Mutating an antibody Fv against Lachnospiraceae Hsp90

The target was the molecular chaperone Hsp90 from Lachnospiraceae, possibly a single domain of it.

Target sequence (residues cited without a prefix): MTREALKQEVERFLEAYSLCPEGKAAAQAYLEAFGTEHEQEKAKALIQEIKEDIIGIDDLIAFAESEAGKAFFGEEGAKNTAAAAKEAKAKGEDTCICPACQSGKILLANEREIIG

Starting Fv (heavy chain H: and light chain L:, each numbered sequentially): VH: QVQLVQSGAEVKKPGASVKVSCKASGYTFKYAYINWMRQAPGQGLEWMGWIRIYRGTPTYADKFQGRVTFTLDTSISTAYMELSRLRSDDTAVYYCARAYSFIAPDMFDKWGQGTLVTVSS VL: DVVMTQSPLSLPVTLGQPASISCRSSQSLLYSDGNSDLHWYLQKPGQSPQLLIYLGSNRLWGVPDRFSGSGSGTDFTLKISRVEAEDVGVYYCMQARGLTITFGQGTKLEIK

In silico complex, binder last:
Amino acid sequence: MTREALKQEVERFLEAYSLCPEGKAAAQAYLEAFGTEHEQEKAKALIQEIKEDIIGIDDLIAFAESEAGKAFFGEEGAKNTAAAAKEAKAKGEDTCICPACQSGKILLANEREIIG
Amino acid sequence: QVQLVQSGAEVKKPGASVKVSCKASGYTFKYAYINWMRQAPGQGLEWMGWIRIYRGTPTYADKFQGRVTFTLDTSISTAYMELSRLRSDDTAVYYCARAYSFIAPDMFDKWGQGTLVTVSS
Amino acid sequence: DVVMTQSPLSLPVTLGQPASISCRSSQSLLYSDGNSDLHWYLQKPGQSPQLLIYLGSNRLWGVPDRFSGSGSGTDFTLKISRVEAEDVGVYYCMQARGLTITFGQGTKLEIK
């Protein structure tokens, strides 16, 4: 992806409602540094934060099938979430299907391009 | 069932410190956050900050920066909040609450029962 | 910080009648997917707060369908279609769109 396309993906990442506070801070710092001498430093920090936060598809399945997931979504909602995650896994997905993790996966796949 | 159980009430003098514990029981998702809030008598809720259970990295609200410390003992599934240099206006019920990183890190689905801290001379 | 302003602060309601609580934020809470980072809690007398509504309009499992959340961006409303005795308590809106979390002042709902 181009440098501008990757910036747009970081903007999408920041707009994911499922993004943790540390991920928000790292994404904001990168966007603020874009086009400055600090861009590369902030890109490295953002990639490291994503590596620490990204959640596997099996972790999503485990949560949806847990008592905590059932209490949060209700039994039917939890079953639907687990089914969607298992379907994605069967198609080769290894990353959580939430917006933050899907965008984070794209950024990780372009680590060399975003860091330089 | 998941529960957050807090330590008992405390009475402190101005200038002292207090350390409140919050123990999680039942299933604990490894990407969870513990948030700390307080509520002065007859007042509303005030957010103090959070700590990521998995990474142990705290974030503090500006008002409490320099006076509050969040820590974890992951071996016993317990989070701690320590507030130093106590003043009479720190008298409040202190709550811990849990959220999940990938669902929404700011939706508190489980709260502790609260810990009353009274600061009086 | 994002300022959350609730109105009214005191809400006496006749049993069985509707109730409406307003929450306004000083900044937009909207995400690009149309969700707003706005949540509603009820604190019943002597209890810890409990989550009712998340992301503007989604009821948590087990919350009665007489509760509904609406609004987007900066202006939000919690409605109770028919107030019951168990609905007594203080209602708080909360946001975390930015890096900090702030609550509204609370609305105390009482049966008159």
């Amino acid at each position: 992806m181009t440098r501008e396309a990757l910036k747009q993906e970081v903007e999408r990442f920041l707009e994911a409602y499922s993004l943790c506070p540390e991920g928000k801070a790292a994404a904001q710092a990168y966007l603020e540094a874009f086009g400055t001498e600090h861009e590369q430093e902030k890109a490295k920090a953002l990639i490291q934060e994503i590596k620490e936060d990204i959640i596997g598809i099996d972790d999503l399945i485990a949560f949806a099938e847990s008592e905590a997931g059932k209490a949060f979504f209700g039994e039917e909602g939890a079953k639907n979430t687990a089914a969607a995650a298992k379907e994605a896994k069967a198609k080769g997905e290894d990353t959580c299907i939430c917006p933050a993790c899907q965008s984070g996966k794209i950024l990780l796949a372009n680590e060399r391009e975003i860091i330089g | 069932q998941v529960q957050l159980v807090q330590s008992g009430a405390e009475v402190k003098k101005p200038g002292a410190s207090v350390k409140v514990s919050c123990k999680a029981s039942g299933y604990t998702f490894k990407y969870a956050y513990i948030n700390w809030m307080r509520q002065a008598p007859g007042q509303g809720l005030e957010w103090m900050g959070w700590i990521r259970i998995y990474r142990g990295t705290p974030t503090y609200a500006d008002k409490f920066q320099g006076r509050v410390t969040f820590t974890l003992d992951t071996s016993i599934s317990t989070a701690y909040m320590e507030l130093s240099r106590l003043r009479s206006d720190d008298t409040a019920v202190y709550y811990c609450a849990r959220a999940y990183s990938f669902i929404a890190p700011d939706m508190f689905d489980k709260w502790g029962q609260g810990t009353l801290v009274t600061v009086s001379s | 910080d994002v300022v959350m302003t609730q109105s009214p602060l005191s809400l006496p309601v006749t049993l069985g009648q509707p109730a409406s609580i307003s929450c306004r934020s000083s900044q937009s809470l909207l995400y690009s997917d149309g969700n707003s980072d706005l949540h509603w809690y009820l604190q019943k007398p002597g209890q810890s707060p409990q989550l009712l509504i998340y992301l503007g309009s989604n009821r948590l499992w087990g919350v009665p369908d007489r509760f509904s959340g609406s609004g987007s961006g900066t202006d939000f409303t919690l409605k109770i279609s028919r107030v019951e005795a168990e609905d007594v308590g203080v209602y708080y809106c909360m946001q975390a769109r930015g890096l900090t979390i702030t609550f509204g002042q609370g609305t105390k709902l009482e049966i008159k």

All structures and binding effects described here were computed, and none was measured in an experiment.

Round 1. H:R52W + H:A104L was predicted to bind far more weakly than the starting design, which remained the running best. In CDR-H2, H:R52 had formed salt bridges with E22, E49 and D53, whereas H:A104 in CDR-H3 had no lasting contact. The mutant could not be placed reliably on the target. Removing a positive charge from an acidic patch was a plausible cause, but neither mutation was tried alone.

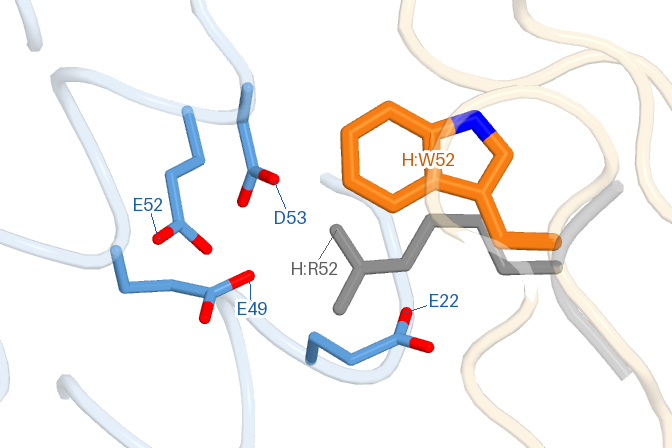
H:R52W with target E22, E49, E52 and D53, showing the old side chain in gray, the new one in orange and target residues in blue. Each close-up shows one of several predicted models, with close polar atoms joined by dashes; only those that persist from model to model count as bonds in the text.

Round 2. H:Y100V, in CDR-H3, came out behind in the prediction and was dropped. Valine lay against F63 as tyrosine had, but H:Y27 lost touch with S66, and L:W61 with F73. The large ring may have supported neighboring contacts in this version of the loop.

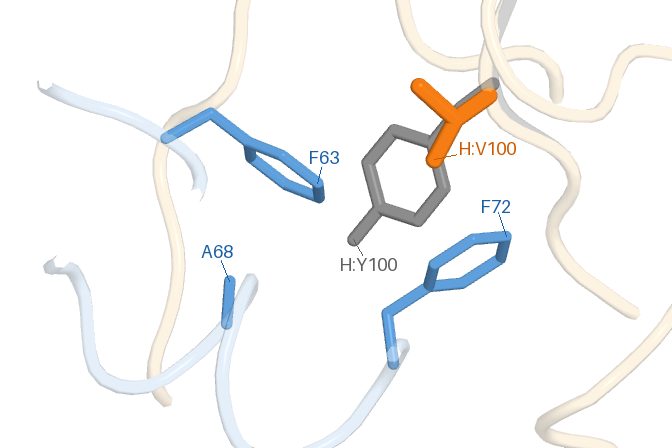
H:Y100V with target F63, A68 and F72.

Round 3. L:Y31R was predicted to impair binding severely and was discarded. This CDR-L1 tyrosine had rested on E15, A16 and Y17 and hydrogen-bonded to K24. Arginine instead bonded to the L14 backbone and brought its positive charge near K24. Lost packing and charge repulsion probably outweighed a new salt bridge between H:D106 and K24.

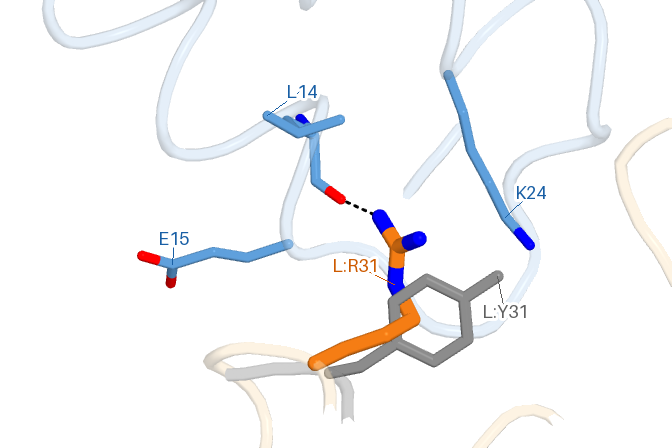
L:Y31R with target L14, E15 and K24, the earlier binder overlaid on the new pose.

Round 4. With H:Y100R, the design fell far behind in the prediction, leaving the running best unchanged. Tyrosine had leaned on F63, but the arginine variant gave no dependable bound structure. A charged group would be costly to bury beside a phenyl ring, although there were no contacts to confirm that explanation.

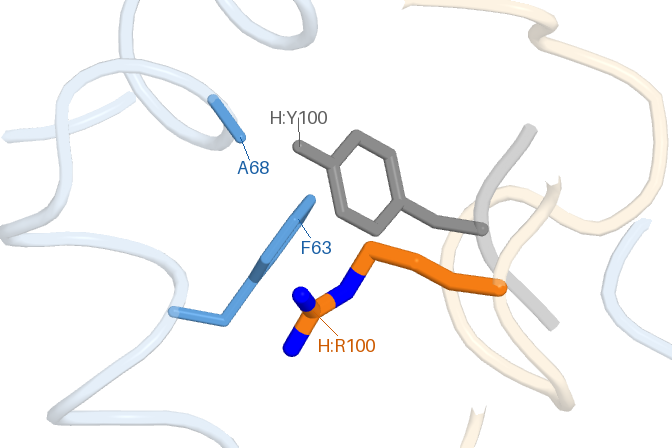
H:Y100R with target F63 and A68.

Round 5. H:F102H left predicted binding about the same and was not adopted. In CDR-H3, phenylalanine had touched I55, L60, F63 and C96, while the more polar histidine met D53, I55 and C101. Nearby, H:A104 gained F72 and H:P105 lost P21. The loop seemed able to trade one set of contacts for another at little cost.

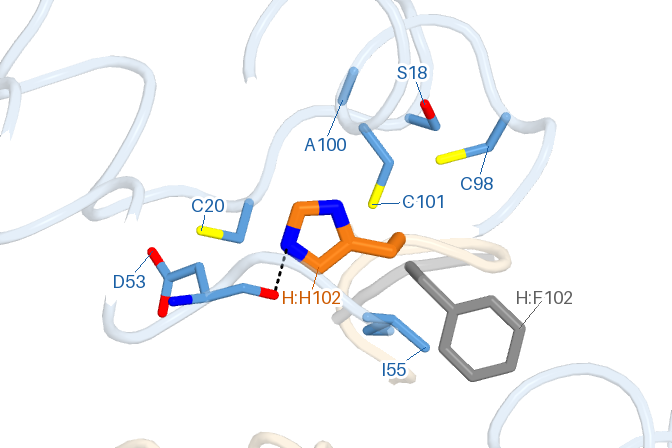
H:F102H with target residues including D53, I55 and C101.

Round 6. H:K30T + H:I103P was predicted to bind more weakly, and both mutations were set aside. Threonine in CDR-H1 offered nothing in place of the lysine's salt bridge to D59. Proline in CDR-H3 kept the isoleucine's contacts with F63, F72 and F73, but H:P105 parted from S18 and L19. The missing charge, a stiffer backbone or both could have been responsible.

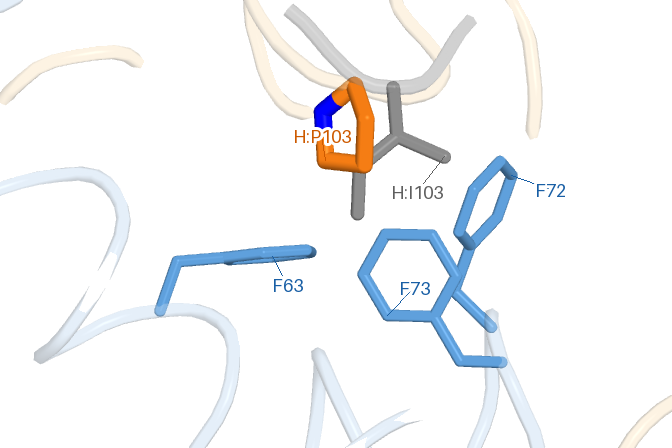
H:I103P with target F63, F72 and F73.

Round 7. H:M107V was predicted to improve binding and became the running best. Both side chains at this CDR-H3 position touched F72, and the differences lay around them. H:Y100 gained A68, H:F102 gained D59 and L:Y54 reached F72, although H:F29 lost F63. Compact valine may have let its neighbors approach more closely than long, flexible methionine did.

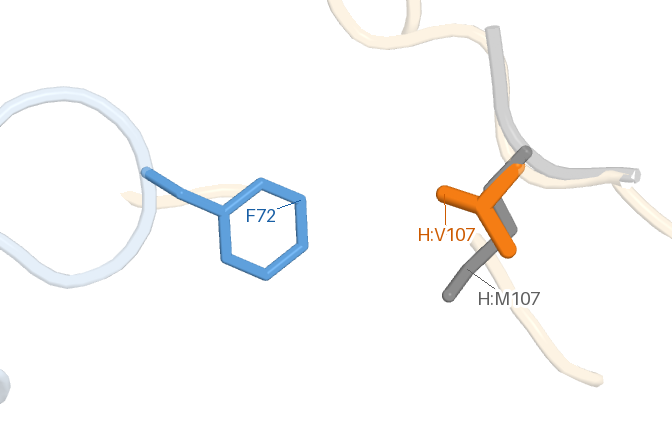
H:M107V with target F72.

Round 8. H:Y100V, now tried on top of H:M107V, was again predicted to impair binding and was not kept. Tyrosine had spanned F63 and A68, whereas valine reached only F63. The salt bridge from H:R52 to E22 also disappeared. With the rest of the loop as it stood, the shorter side chain apparently gave up surface without compensation.

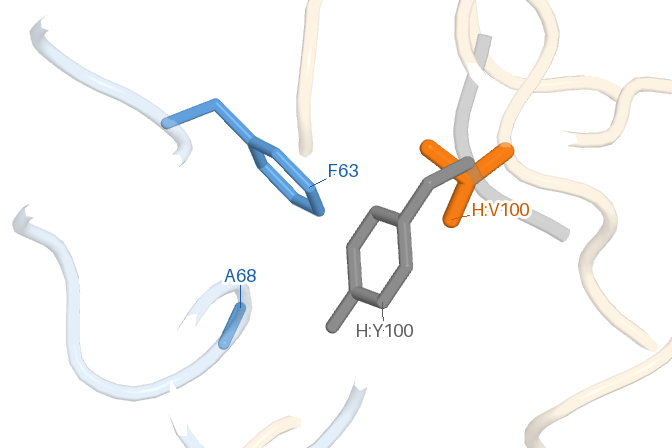
H:Y100V with target F63 and A68.

Round 9. H:D109M, at the base of CDR-H3, came out behind the running best in the prediction and was rejected. Methionine retained the aspartate's contact with F72 and added A71. Elsewhere H:A104 gained F72 and H:D106 paired with K24, but L:L60 lost F72, H:F102 lost D59 and H:P105 lost P21. The longer side chain may have displaced its neighbors, though these mixed changes gave no clear explanation.

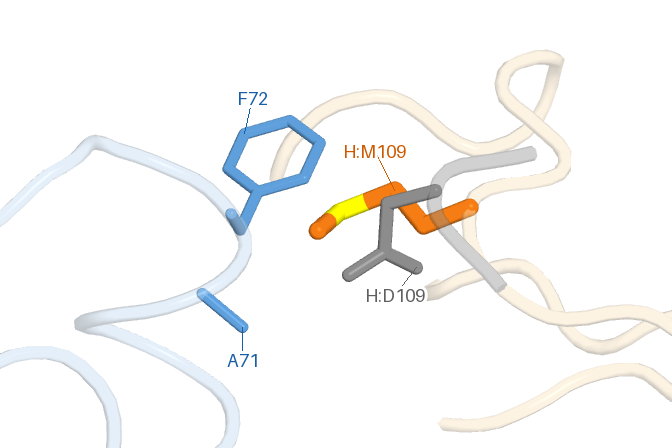
H:D109M with target A71 and F72.

Round 10. The design with H:A104V was predicted to bind more tightly, so this mutation joined H:M107V in the running best. Alanine had only grazed Y17, but valine settled against F63, F72 and F73. The loop rearranged as well: H:F102 left D59, L60 and F63 for a site by F13, and H:S101 met C20. In CDR-H2, H:W50 gained a hydrogen bond to E22. Covering the aromatic patch with a branched, nonpolar side chain was a likely source of the gain.

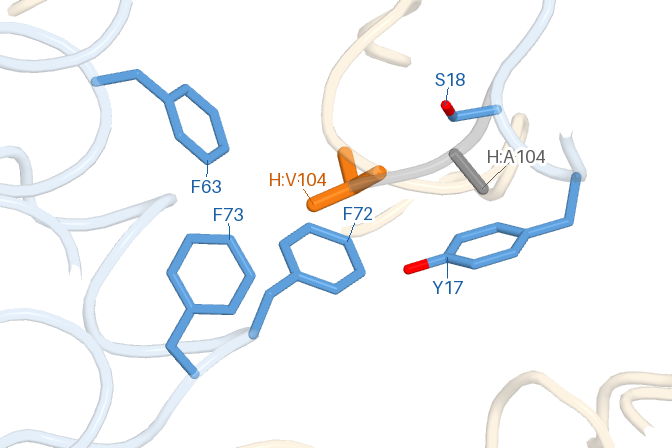
H:A104V with target Y17, S18, F63, F72 and F73.

Round 11. H:F102P was predicted to impair binding, and the running best stood. Phenylalanine had by now been sitting among F13, L19, C20, D53, A100 and C101, with its backbone hydrogen-bonded to S18. Proline touched only F63, while H:S101 lost C20 and H:I103 lost I55. Being small and lacking a backbone NH, proline probably could not sustain this particular loop arrangement.

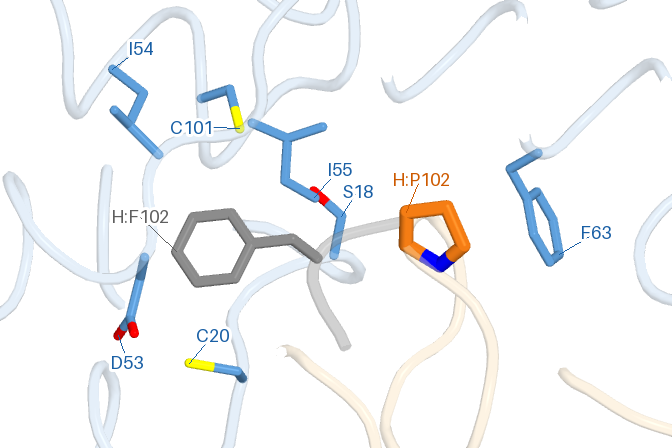
H:F102P with target residues including S18, C20, D53 and F63.

Round 12. L:Y31L came out behind in the prediction and was not carried forward. In the running best, tyrosine lay against E15 and Y17, and leucine kept only Y17. The effect extended to CDR-H3, where H:F102 gained F63 but lost F13 and its backbone bond to S18. Hydrophobicity alone seemed a poor substitute for the flat ring.

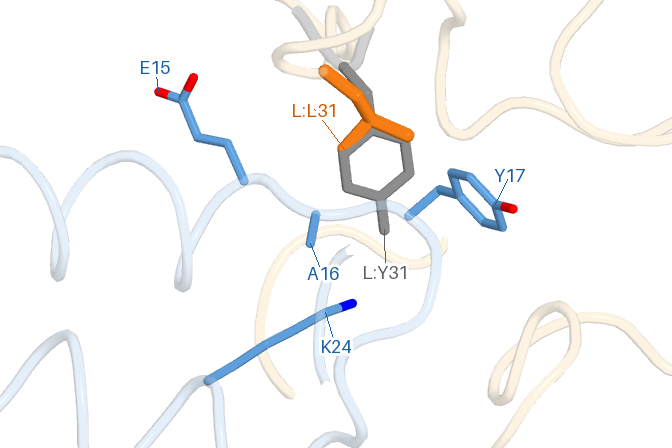
L:Y31L with target E15, A16, Y17 and K24.

Round 13. The L:Y31W variant was predicted to bind more weakly, so tyrosine stayed. Tryptophan preserved the contacts with E15 and Y17 and added A16 and K24, with nothing lost elsewhere. The contacts did not explain the result, which showed that a wider footprint need not improve a prediction.

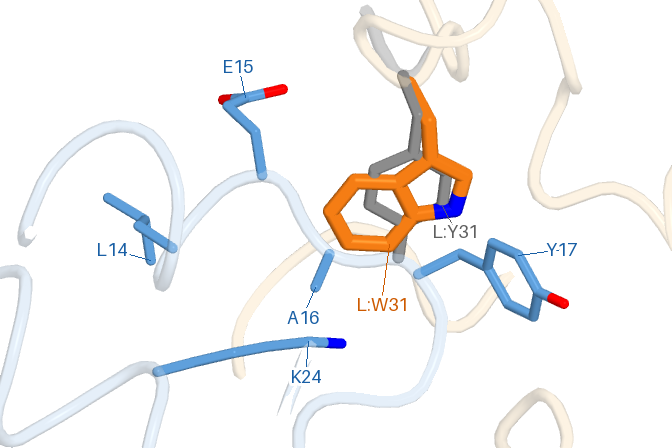
L:Y31W with target L14, E15, A16, Y17 and K24.

Round 14. H:Y100V + H:F102P came out ahead in the prediction and became the running best, although each mutation had fallen behind alone. Valine kept F63 and gave up A68, while proline left the phenylalanine's site around S18 and C20 to rest on I55 and F63. H:Y27 now reached F63 and A68, and H:Y33 bonded to the E22 backbone, though H:W50 lost its bond to E22. Perhaps the smaller residues together allowed CDR-H1 to move in. H:Y100V was never tried alone after H:A104V, so credit could not be divided.

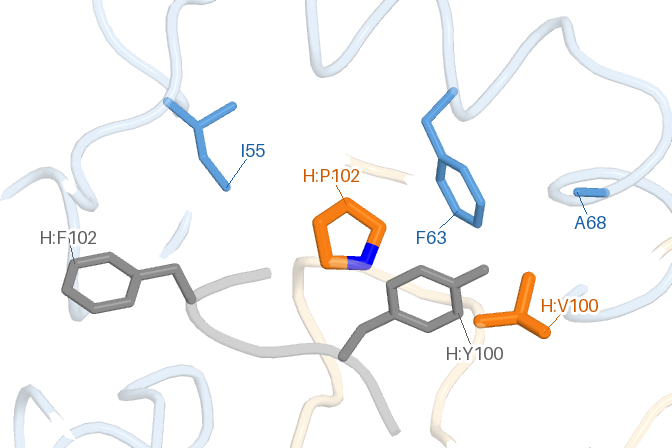
H:Y100V + H:F102P with target I55, F63 and A68, the earlier binder overlaid on the new pose.

Round 15. L:S32G + L:R59L finished about level with the running best in the prediction and was not retained. In CDR-L1, glycine preserved the serine's main-chain hydrogen bond to the E15 backbone, which needs no side chain. Neither L:R59 nor L:L59 in CDR-L2 engaged the target consistently, and a new contact between H:Y31 and I55 brought no evident benefit.

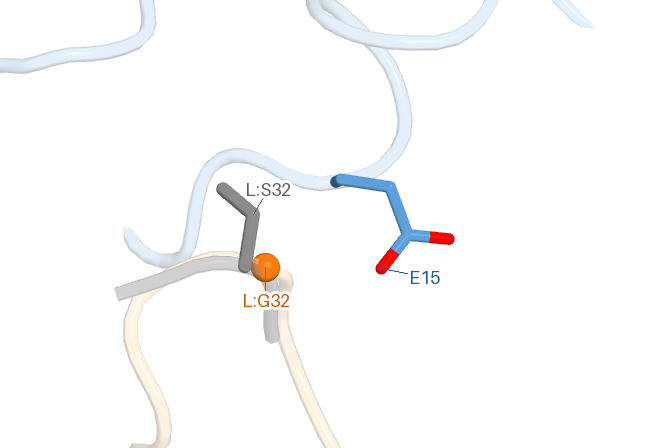
L:S32G with target E15.

The best design overall came from round 14 and carried H:Y100V + H:F102P + H:A104V + H:M107V, all in CDR-H3. It was predicted to bind far more tightly than the starting Fv, and its interface was modelled with confidence.

Final sequence: VH: QVQLVQSGAEVKKPGASVKVSCKASGYTFKYAYINWMRQAPGQGLEWMGWIRIYRGTPTYADKFQGRVTFTLDTSISTAYMELSRLRSDDTAVYYCARAVSPIVPDVFDKWGQGTLVTVSS VL: DVVMTQSPLSLPVTLGQPASISCRSSQSLLYSDGNSDLHWYLQKPGQSPQLLIYLGSNRLWGVPDRFSGSGSGTDFTLKISRVEAEDVGVYYCMQARGLTITFGQGTKLEIK

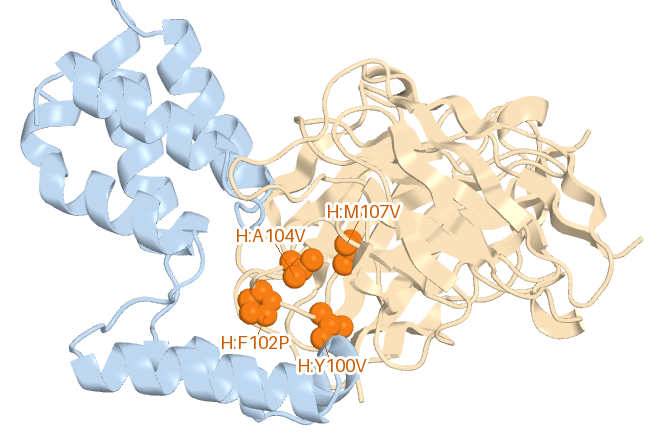
The whole final complex, with the target in pale blue, the binder in pale orange and side chains that differ from the start as orange spheres.

Above all, the predictions favored compact, nonpolar side chains against the target's hydrophobic surface of I55, L60, F63, F72 and F73. H:V100, H:P102, H:I103, H:V104 and H:V107 covered it, helped by H:Y27, L:Y54 and L:L60. H:V104 and H:V107 each helped as a single mutation, whereas H:V100 and H:P102 were favored only when introduced together.

Around that surface, the favored design matched the target's charges. H:R52 and H:R55 faced the acidic patch of E22, E49, E52 and D53, H:D106 paired with K24, and L:R97 paired with E15. Aromatic H:Y33 and H:W50 covered P21, and beside E15 and Y17 the predictions preferred L:Y31 to arginine, leucine or tryptophan.

The predictions weighed most heavily against arginine next to F63 or K24, and against H:R52W + H:A104L. They also disfavored H:D109M and H:K30T + H:I103P. What they favored was a CDR-H3 whose small hydrophobic residues fitted the target as a group, flanked by complementary charges and the light-chain tyrosine.